# Shaping an antibody interface against a DUF4160 protein

The surface covered by this antibody centers on a helix near the C-terminus of a DUF4160 domain-containing protein from Anaerovibrio. The helix mixes hydrophobic side chains with arginines and ends in a polar tail, and the target's N-terminal strand lies nearby.

Target sequence: MPTVIKLGAYTIFIWTNDHEPVHVHVCKGSPHENATKIMVPADGSPYVEHNKDKIPNKDMKTILRWIAQNKGRIYLMWYRIHQD

Starting antibody Fv: VH: EVKLHQSGAELVNPGASVKISCKAPGYNLTLYVIEWVKQRPGHGLEWIGEILPEVGITNYNEKFKDKATFTADTSSNTAYMQLSSLTSDDSAVYYCAKNTRIYWGQGTTVTVSS VL: DIELTQSPSSMYASLGERVTITCKASQDANLPINWFQQKPGKSPKTLIYHGSSLKDGVPSRFSGSGSGQDYSLIISSLEFEDMGIYYCLQLNFEHLTFGGGTKLELK

Predicted structure:
Amino acid sequence: MPTVIKLGAYTIFIWTNDHEPVHVHVCKGSPHENATKIMVPADGSPYVEHNKDKIPNKDMKTILRWIAQNKGRIYLMWYRIHQD
Amino acid sequence: EVKLHQSGAELVNPGASVKISCKAPGYNLTLYVIEWVKQRPGHGLEWIGEILPEVGITNYNEKFKDKATFTADTSSNTAYMQLSSLTSDDSAVYYCAKNTRIYWGQGTTVTVSS
Amino acid sequence: DIELTQSPSSMYASLGERVTITCKASQDANLPINWFQQKPGKSPKTLIYHGSSLKDGVPSRFSGSGSGQDYSLIISSLEFEDMGIYYCLQLNFEHLTFGGGTKLELK
């Protein structure tokens, strides 16, 4: 299960056995199955699918901004992980 | 087994440009991340960069961003790399590769004369 | 940038020997490592992807292991057709990075 990046106390990651639509997960500490899920559409801004990890609104804004600024590299990483 | 087919060898003058093609029969390469790699005799492999045509995203190794340009043509299902302002340091074998399971092309030898 | 250091740069081994080739990443990015083989005049051939997944058609004597910064390619019992140059490749967030290669020759 690959880690995309650590952003402060948060880990933004992609599961190796996941499916489209393109998304990332966010948690504090180690990746786990109830991590917050953020959708990363090709057209438009990233948005929160669910926030089961209850990430505070202030931190969520920072995370969403980072994901938006890094969408291209997230797509490249997604397709590198999930092809063939 | 997926096989990537590249255009043939090129012998070119210094300062010229060359465009290398990469395609796979039965696959639309524009739906995949395509990697481009340089190999010089006696040197290792150097990553030039990658393209994901479906989303219109490129990522260049900083070393090559003024040397290489990636494009793709959806009507022919072909990826391309153009190398510009060629010098003797550009003489190498160039490979395309399909990401994740890394299927490699046969290589295209570019020789810059004089 | 992440650097990959392969060891050894070259080696000799006998048929039937267990061969281990190592690849050390300069950073722990927790990212996939691929291993591939290249024979003289031929294009690269992927053996192992995502650290330990064997590509279809590759003999089961090949395996990959490791995590963090330390990775290995293992050939359990060397065969004649295994001569060539072996490379590791790391697929990081910003870059693909290649190891320097390990030339494997018959003793």

Every structure and every effect on binding described here is computed rather than measured. Numbering runs sequentially along each chain. Binder residues are marked VH or VL, and unmarked residues belong to the target.

At the outset, VH V33, L52 and I57 cover the helix face formed by the target's G72, Y75, L76 and Y79, while VH E50 forms a salt bridge with R80. Each variant is built on the running best, initially this design, and compared with it.

## 1. VH L52Y + VH N99I

VH L52, in CDR-H2, lies against Y75 and Y79, and VH N99, in CDR-H3, touches R80. The variant is predicted to bind worse. No reliable pose emerges, so the cause is uncertain, although tyrosine may be too bulky beside the two target rings.

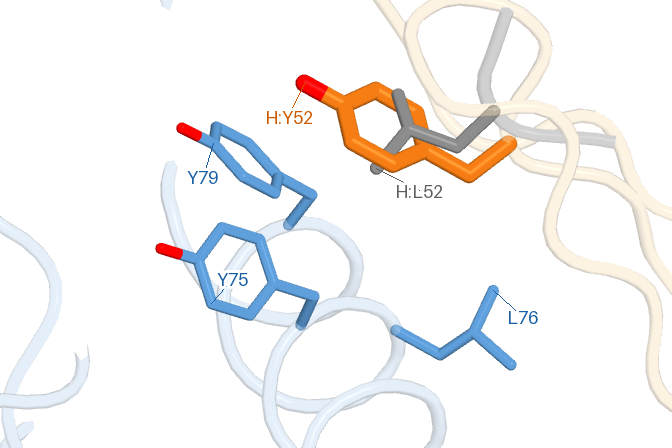
VH L52Y is shown near Y75, L76 and Y79, with the old side chain gray, the new one orange and target residues blue. Dashes in these pictures mark polar contacts in a single prediction; the text follows the consensus of the predictions, so the two can differ.

## 2. VH L52P + VL F93L

The same leucine changes along with VL F93, which rests against W66, R73, I74 and M77. The predicted effect is negative, and the binder cannot be placed confidently. Proline may distort CDR-H2, or the smaller VL side chain may cover its patch less well.

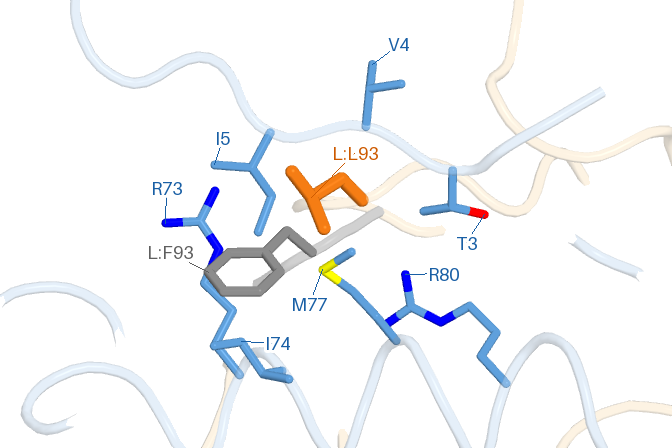
VL F93L appears with T3, V4, I5, R73, I74, M77 and R80.

## 3. VH L52N + VH K98Y + VL N30H

VH L52 contacts the two tyrosines, whereas VH K98 only grazes D84 and VL N30 brushes M1 and P2. These swaps are predicted to weaken binding. The pose is uncertain, but three different replacements of VH L52 now accompany losses, suggesting that leucine suits this aromatic patch.

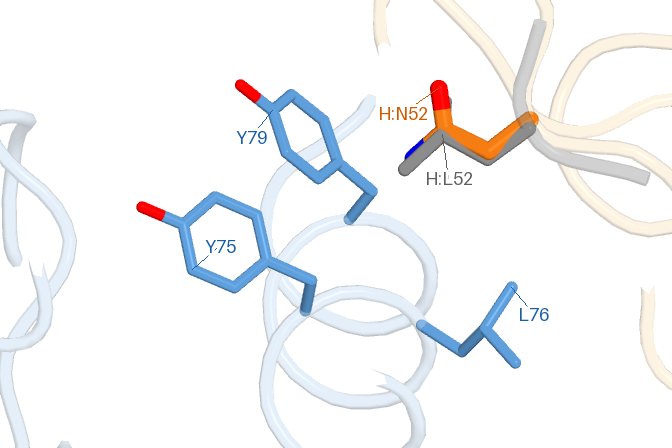
VH L52N is laid onto the earlier pose beside Y75, L76 and Y79.

## 4. VH V33F + VH T100Q

VH V33 sits against L76 and Y79, and VH T100 touches Q83 and hydrogen-bonds to its backbone. By the model, this variant is less likely to bind. Its contacts cannot be trusted, though a phenyl ring could plausibly crowd a site that accommodates valine.

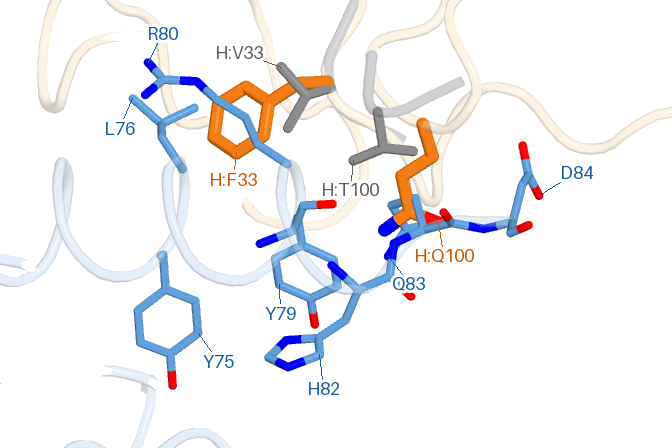
VH V33F + VH T100Q is overlaid on the earlier pose near L76, Y79, R80 and Q83.

## 5. VH T100N + VH R101N

In CDR-H3, VH T100 holds Q83, while VH R101 only skims Q83 and D84. Predicted binding is essentially unchanged, and the starting design remains the running best. VH N100 bonds to the R80 backbone instead, VL L91 gains contact with R80, and VH N101 finds no steady partner. One set of contacts seems to substitute for another.

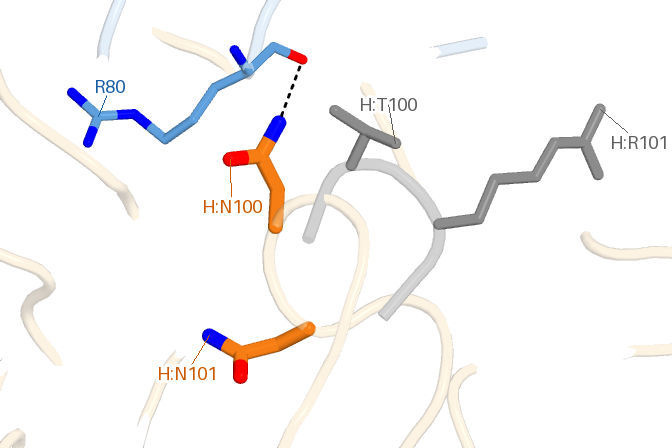
VH T100N + VH R101N is shown near R80, with the old binder laid onto the new pose.

## 6. VH I57V + VL L31G

VH I57 covers G72 and L76, and VL L31, in CDR-L1, scarcely reaches T3. The variant is predicted to bind far better and becomes the running best.

VH V57 keeps both partners and VL G31 merely grazes M1, so the notable changes lie elsewhere. VL N30 gains a backbone-to-backbone hydrogen bond with M1, VH L52 takes over contact with L76 from VH V33 and VH N59, and the backbone bond to R80 passes from VL N92 to VL L91. Smaller side chains may let the interface settle differently, but neither swap can be credited alone.

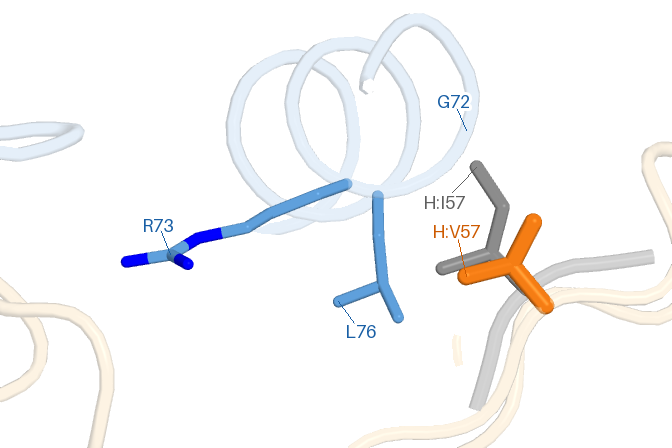
VH I57V is shown with G72, R73 and L76, the old binder superimposed on the new pose.

## 7. VL N30Y + VL P32L

VL N30 makes the backbone bond with M1, and VL P32 lightly touches T16. The pair is predicted to strengthen binding and is carried forward.

VL Y30 trades that bond for packing against P2 and P31, and VL L32 reaches M1, T3 and T16. VL H50 gains T16 and I81, while the VL L91 backbone bond moves from R80 to T3. Aromatic rings stack well on prolines, and the broader coverage probably outweighs the contacts lost.

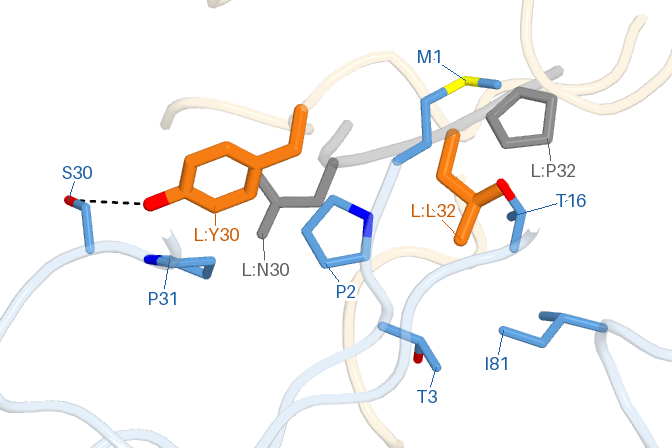
VL N30Y + VL P32L appears among M1, P2, T3, T16, S30, P31 and I81.

## 8. VH L31I + VH N99G + VL F93T

VH L31 brushes Q83, and VH N99 has only marginal contact with Y79, R80 and Q83. VL F93 now lies against V4, its backbone bonded to R80. Together the swaps are predicted to boost binding, giving a new running best.

The backbone of VH G99 hydrogen-bonds to Q83, whereas VH I31 and VL T93 hardly engage the target. Glycine may let CDR-H3 approach the tail more closely, although its contribution is not isolated.

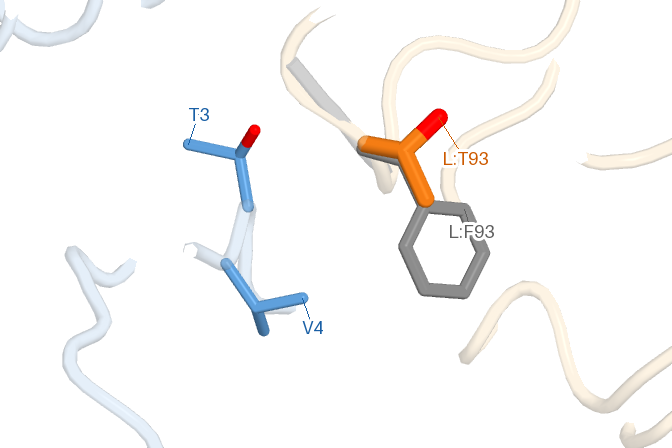
VL F93T is drawn beside T3 and V4.

## 9. VH Y32N + VH R101W + VL T93A

VH Y32 rests on Q83, VH R101 skims the stretch from I81 to D84, and VL T93 grazes T3, V4 and R80. The predicted effect is strongly negative. Neither new VH residue keeps a steady contact, and VL A93 only brushes R80. Losing the tyrosine ring may matter, even though VH T100 gains contact with Q83.

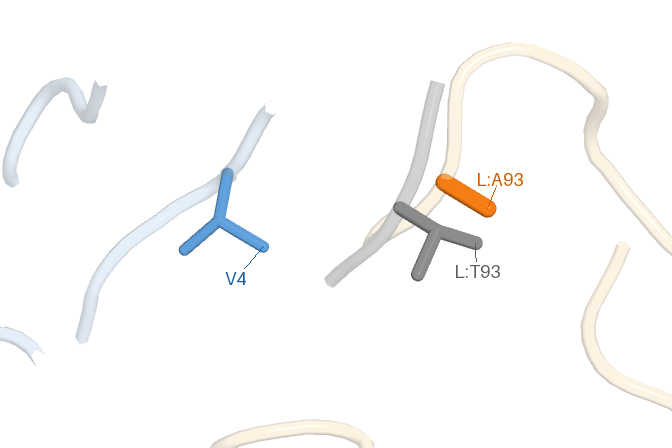
VL T93A is shown next to V4.

## 10. VH Y32Q + VH E50Y

VH Y32 contacts Q83, while VH E50 touches L76 and pairs with R80. This variant is predicted to bind far worse. VH Q32 adds a hydrogen bond to Q83, but VH Y50 keeps only L76, and VH V57 loses both helix partners. VH E35 picks up a salt bridge with R80, which apparently cannot compensate for the original charge pair and packing.

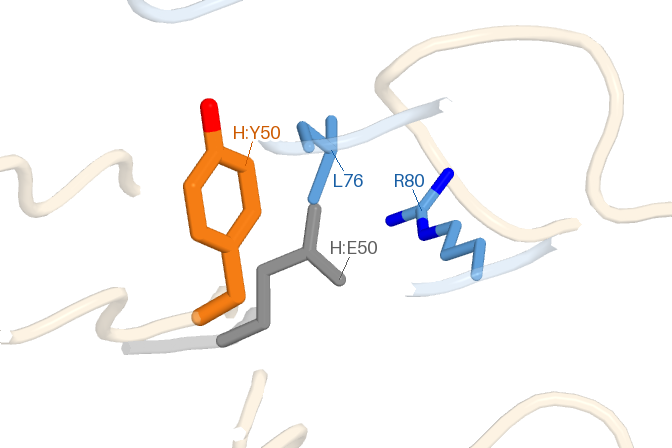
VH E50Y appears with L76 and R80, the old binder laid onto the new pose.

## 11. VH I31S + VL E94I

VH I31 lightly touches Y79 and Q83. VL E94, in CDR-L3, forms a salt bridge with R73, contacts M77 and bonds to R80 through its backbone. The swaps are predicted to diminish binding. VL I94 retains all three partners but has no charge, and VH S31 gains a backbone bond to Q83. The missing salt bridge is a likely cause, though VH L52 also loses L76.

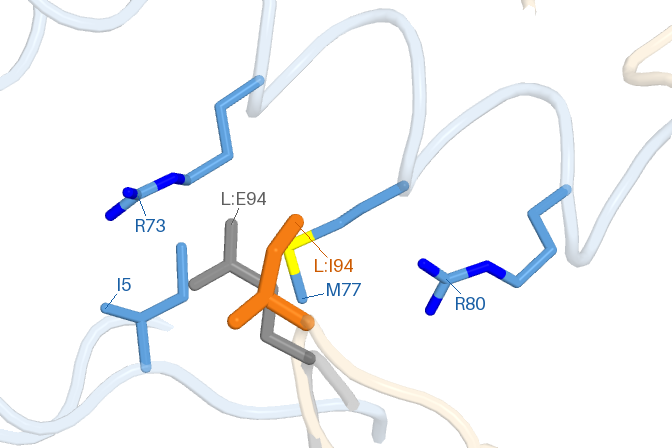
VL E94I is drawn with I5, R73, M77 and R80.

## 12. VH T100D + VL L32Q

VH T100 now has no stable partner, whereas VL L32 sits against T3 and T16. The model makes this variant much less likely to bind and offers no dependable pose. Both swaps add polarity, which could be costly if the new groups shed water without finding partners.

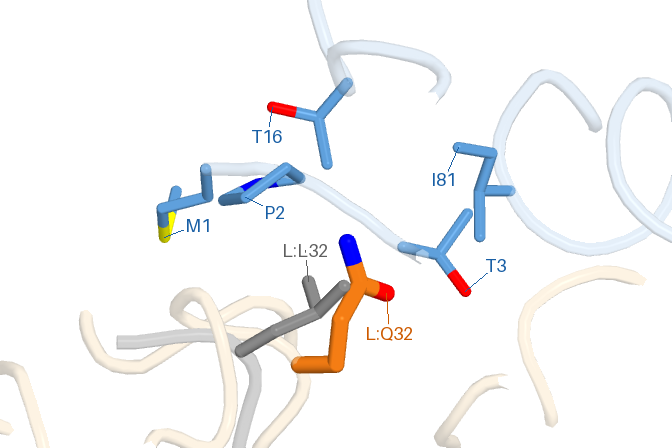
VL L32Q is overlaid on the earlier pose among M1, P2, T3, T16 and I81.

## 13. VH V33T + VH E35I + VL T93S

VH V33 lies against Y79 and R80, and both VH E35 and VL T93 graze R80. The predicted effect is negative. Yet VH T33 hydrogen-bonds to the backbones of L76, Y79 and R80, VH I35 contacts R80, and the VL S93 backbone bonds to it. These contacts do not explain the loss, though removing a negative charge near the arginine may contribute.

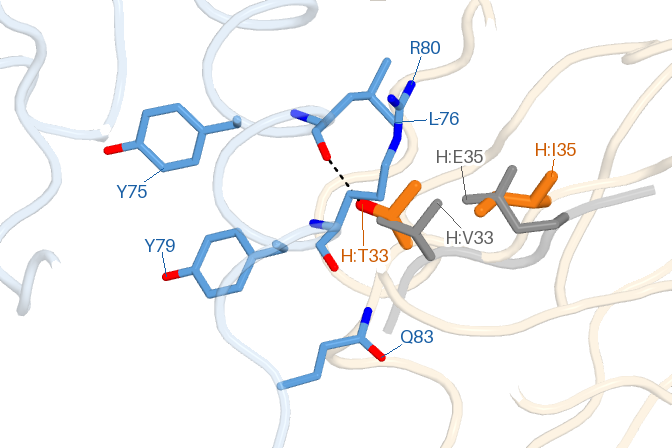
VH V33T + VH E35I is shown with Y75, L76, Y79, R80 and Q83.

## 14. VH I31M + VH Y32K + VL L32I

VH I31 skims Y79 and Q83, VH Y32 rests on Q83, and VL L32 covers T3 and T16. The combination is predicted to weaken binding. VH M31 engages Y79, VH K32 keeps Q83, and VL I32 adds M1 and P2, but VL N92 loses its bond to the P2 backbone. Additional contacts may come at the expense of fit.

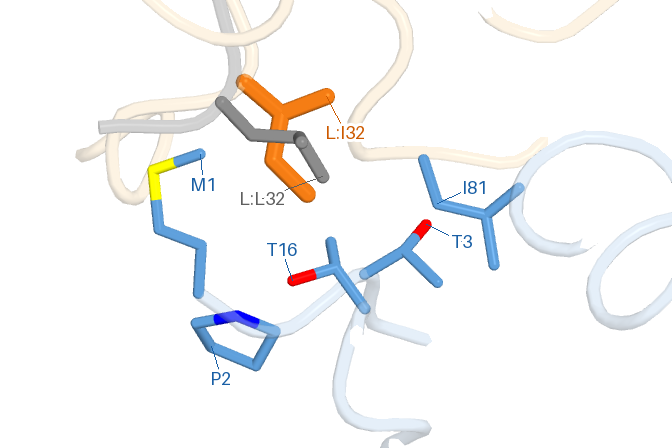
VL L32I appears beside M1, P2, T3, T16 and I81.

## 15. VH R101K + VL E94T

VH R101 brushes the target's tail, and VL E94 engages R73, M77 and R80. The variant is predicted to bind worse. VH K101 just reaches D84, while VL T94 keeps only an uncharged contact with R73. As in variant 11, the result is consistent with a useful salt bridge at this position.

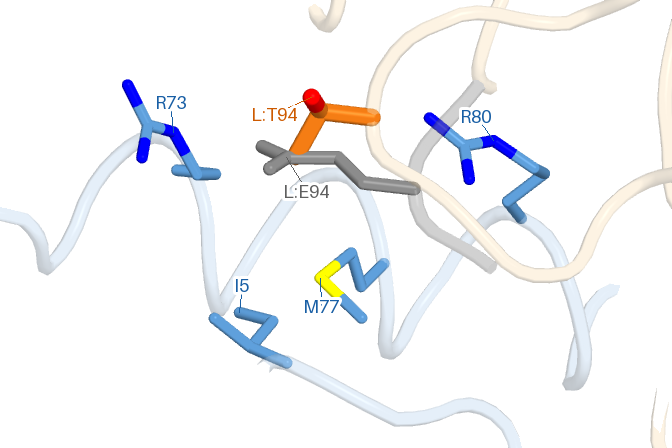
VL E94T is shown among I5, R73, M77 and R80.

## 16. VH V33I + VH E50M

VH V33 contacts Y79 and R80, and VH E50 touches L76 while pairing with R80. These swaps are predicted to diminish binding sharply. The pose shifts: both new residues retain their packing, but VH L52 loses Y75 and L76, and VH V57 loses G72. VH E35 again takes up R80, suggesting that the placement of the acid matters as well as its charge.

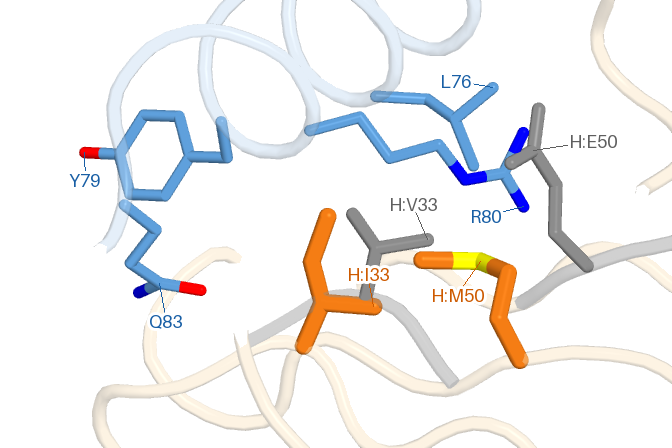
VH V33I + VH E50M is drawn with L76, Y79, R80 and Q83.

## 17. VH R101W + VL G31A + VL L96K

VH R101 skims the tail, VL G31 grazes M1, and VL L96 lies against R80. The predicted effect is large and negative, with no trustworthy pose. Repulsion between the new lysine and R80 is plausible, but the tryptophan, also present in variant 9, or the loss of glycine could contribute.

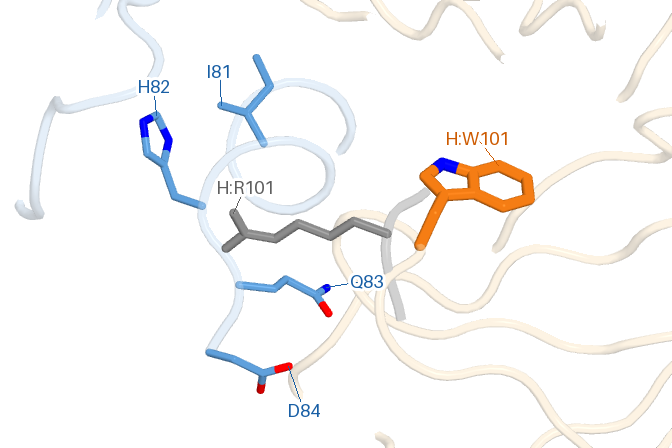
VH R101W appears near I81, H82, Q83 and D84.

## What the target wants from a binder

The best design is variant 8, which is predicted to bind far better than the start and has a confidently modelled interface. It carries VH L31I + I57V + N99G and VL N30Y + L31G + P32L + F93T.

Final sequence: VH: EVKLHQSGAELVNPGASVKISCKAPGYNLTIYVIEWVKQRPGHGLEWIGEILPEVGVTNYNEKFKDKATFTADTSSNTAYMQLSSLTSDDSAVYYCAKGTRIYWGQGTTVTVSS VL: DIELTQSPSSMYASLGERVTITCKASQDAYGLINWFQQKPGKSPKTLIYHGSSLKDGVPSRFSGSGSGQDYSLIISSLEFEDMGIYYCLQLNTEHLTFGGGTKLELK

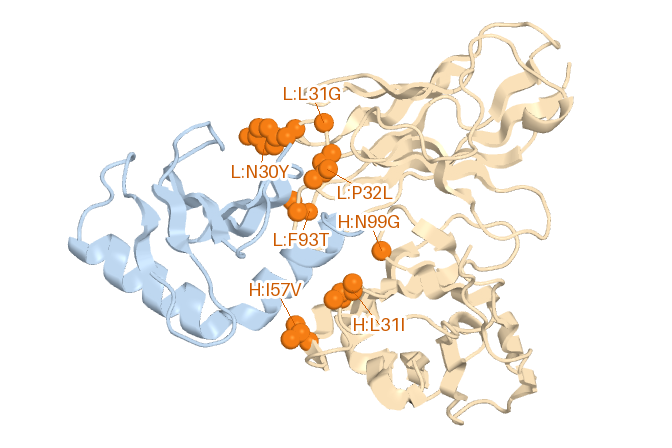
The final complex shows the target in pale blue and the binder in pale orange, with side chains that differ from the start as orange spheres.

Because every variant combines swaps, preferences at single positions remain inferences. On the helix, the predictions favor two well-placed acids, VH E50 opposite R80 and VL E94 opposite R73, surrounded by modest aliphatic side chains at VH V33, VH L52, VH V57 and VL L96.

Around the target's N-terminus, they favor an aromatic VL Y30 against the prolines, a flexible VL G31 and a hydrophobic VL L32, with VL L91 and VL N92 supplying hydrogen bonds to the strand. At the tail, Q83 is held by the ring of VH Y32, the side chain of VH I102 and the backbone of VH G99.

The predictions disfavor neutralizing either acid, adding bulk at VH V33, VH L52 or VH R101, and putting polar or positive groups in place of the hydrophobic contacts. Extra hydrogen bonds alone are a poor guide, since several variants gain them and are still predicted to bind worse.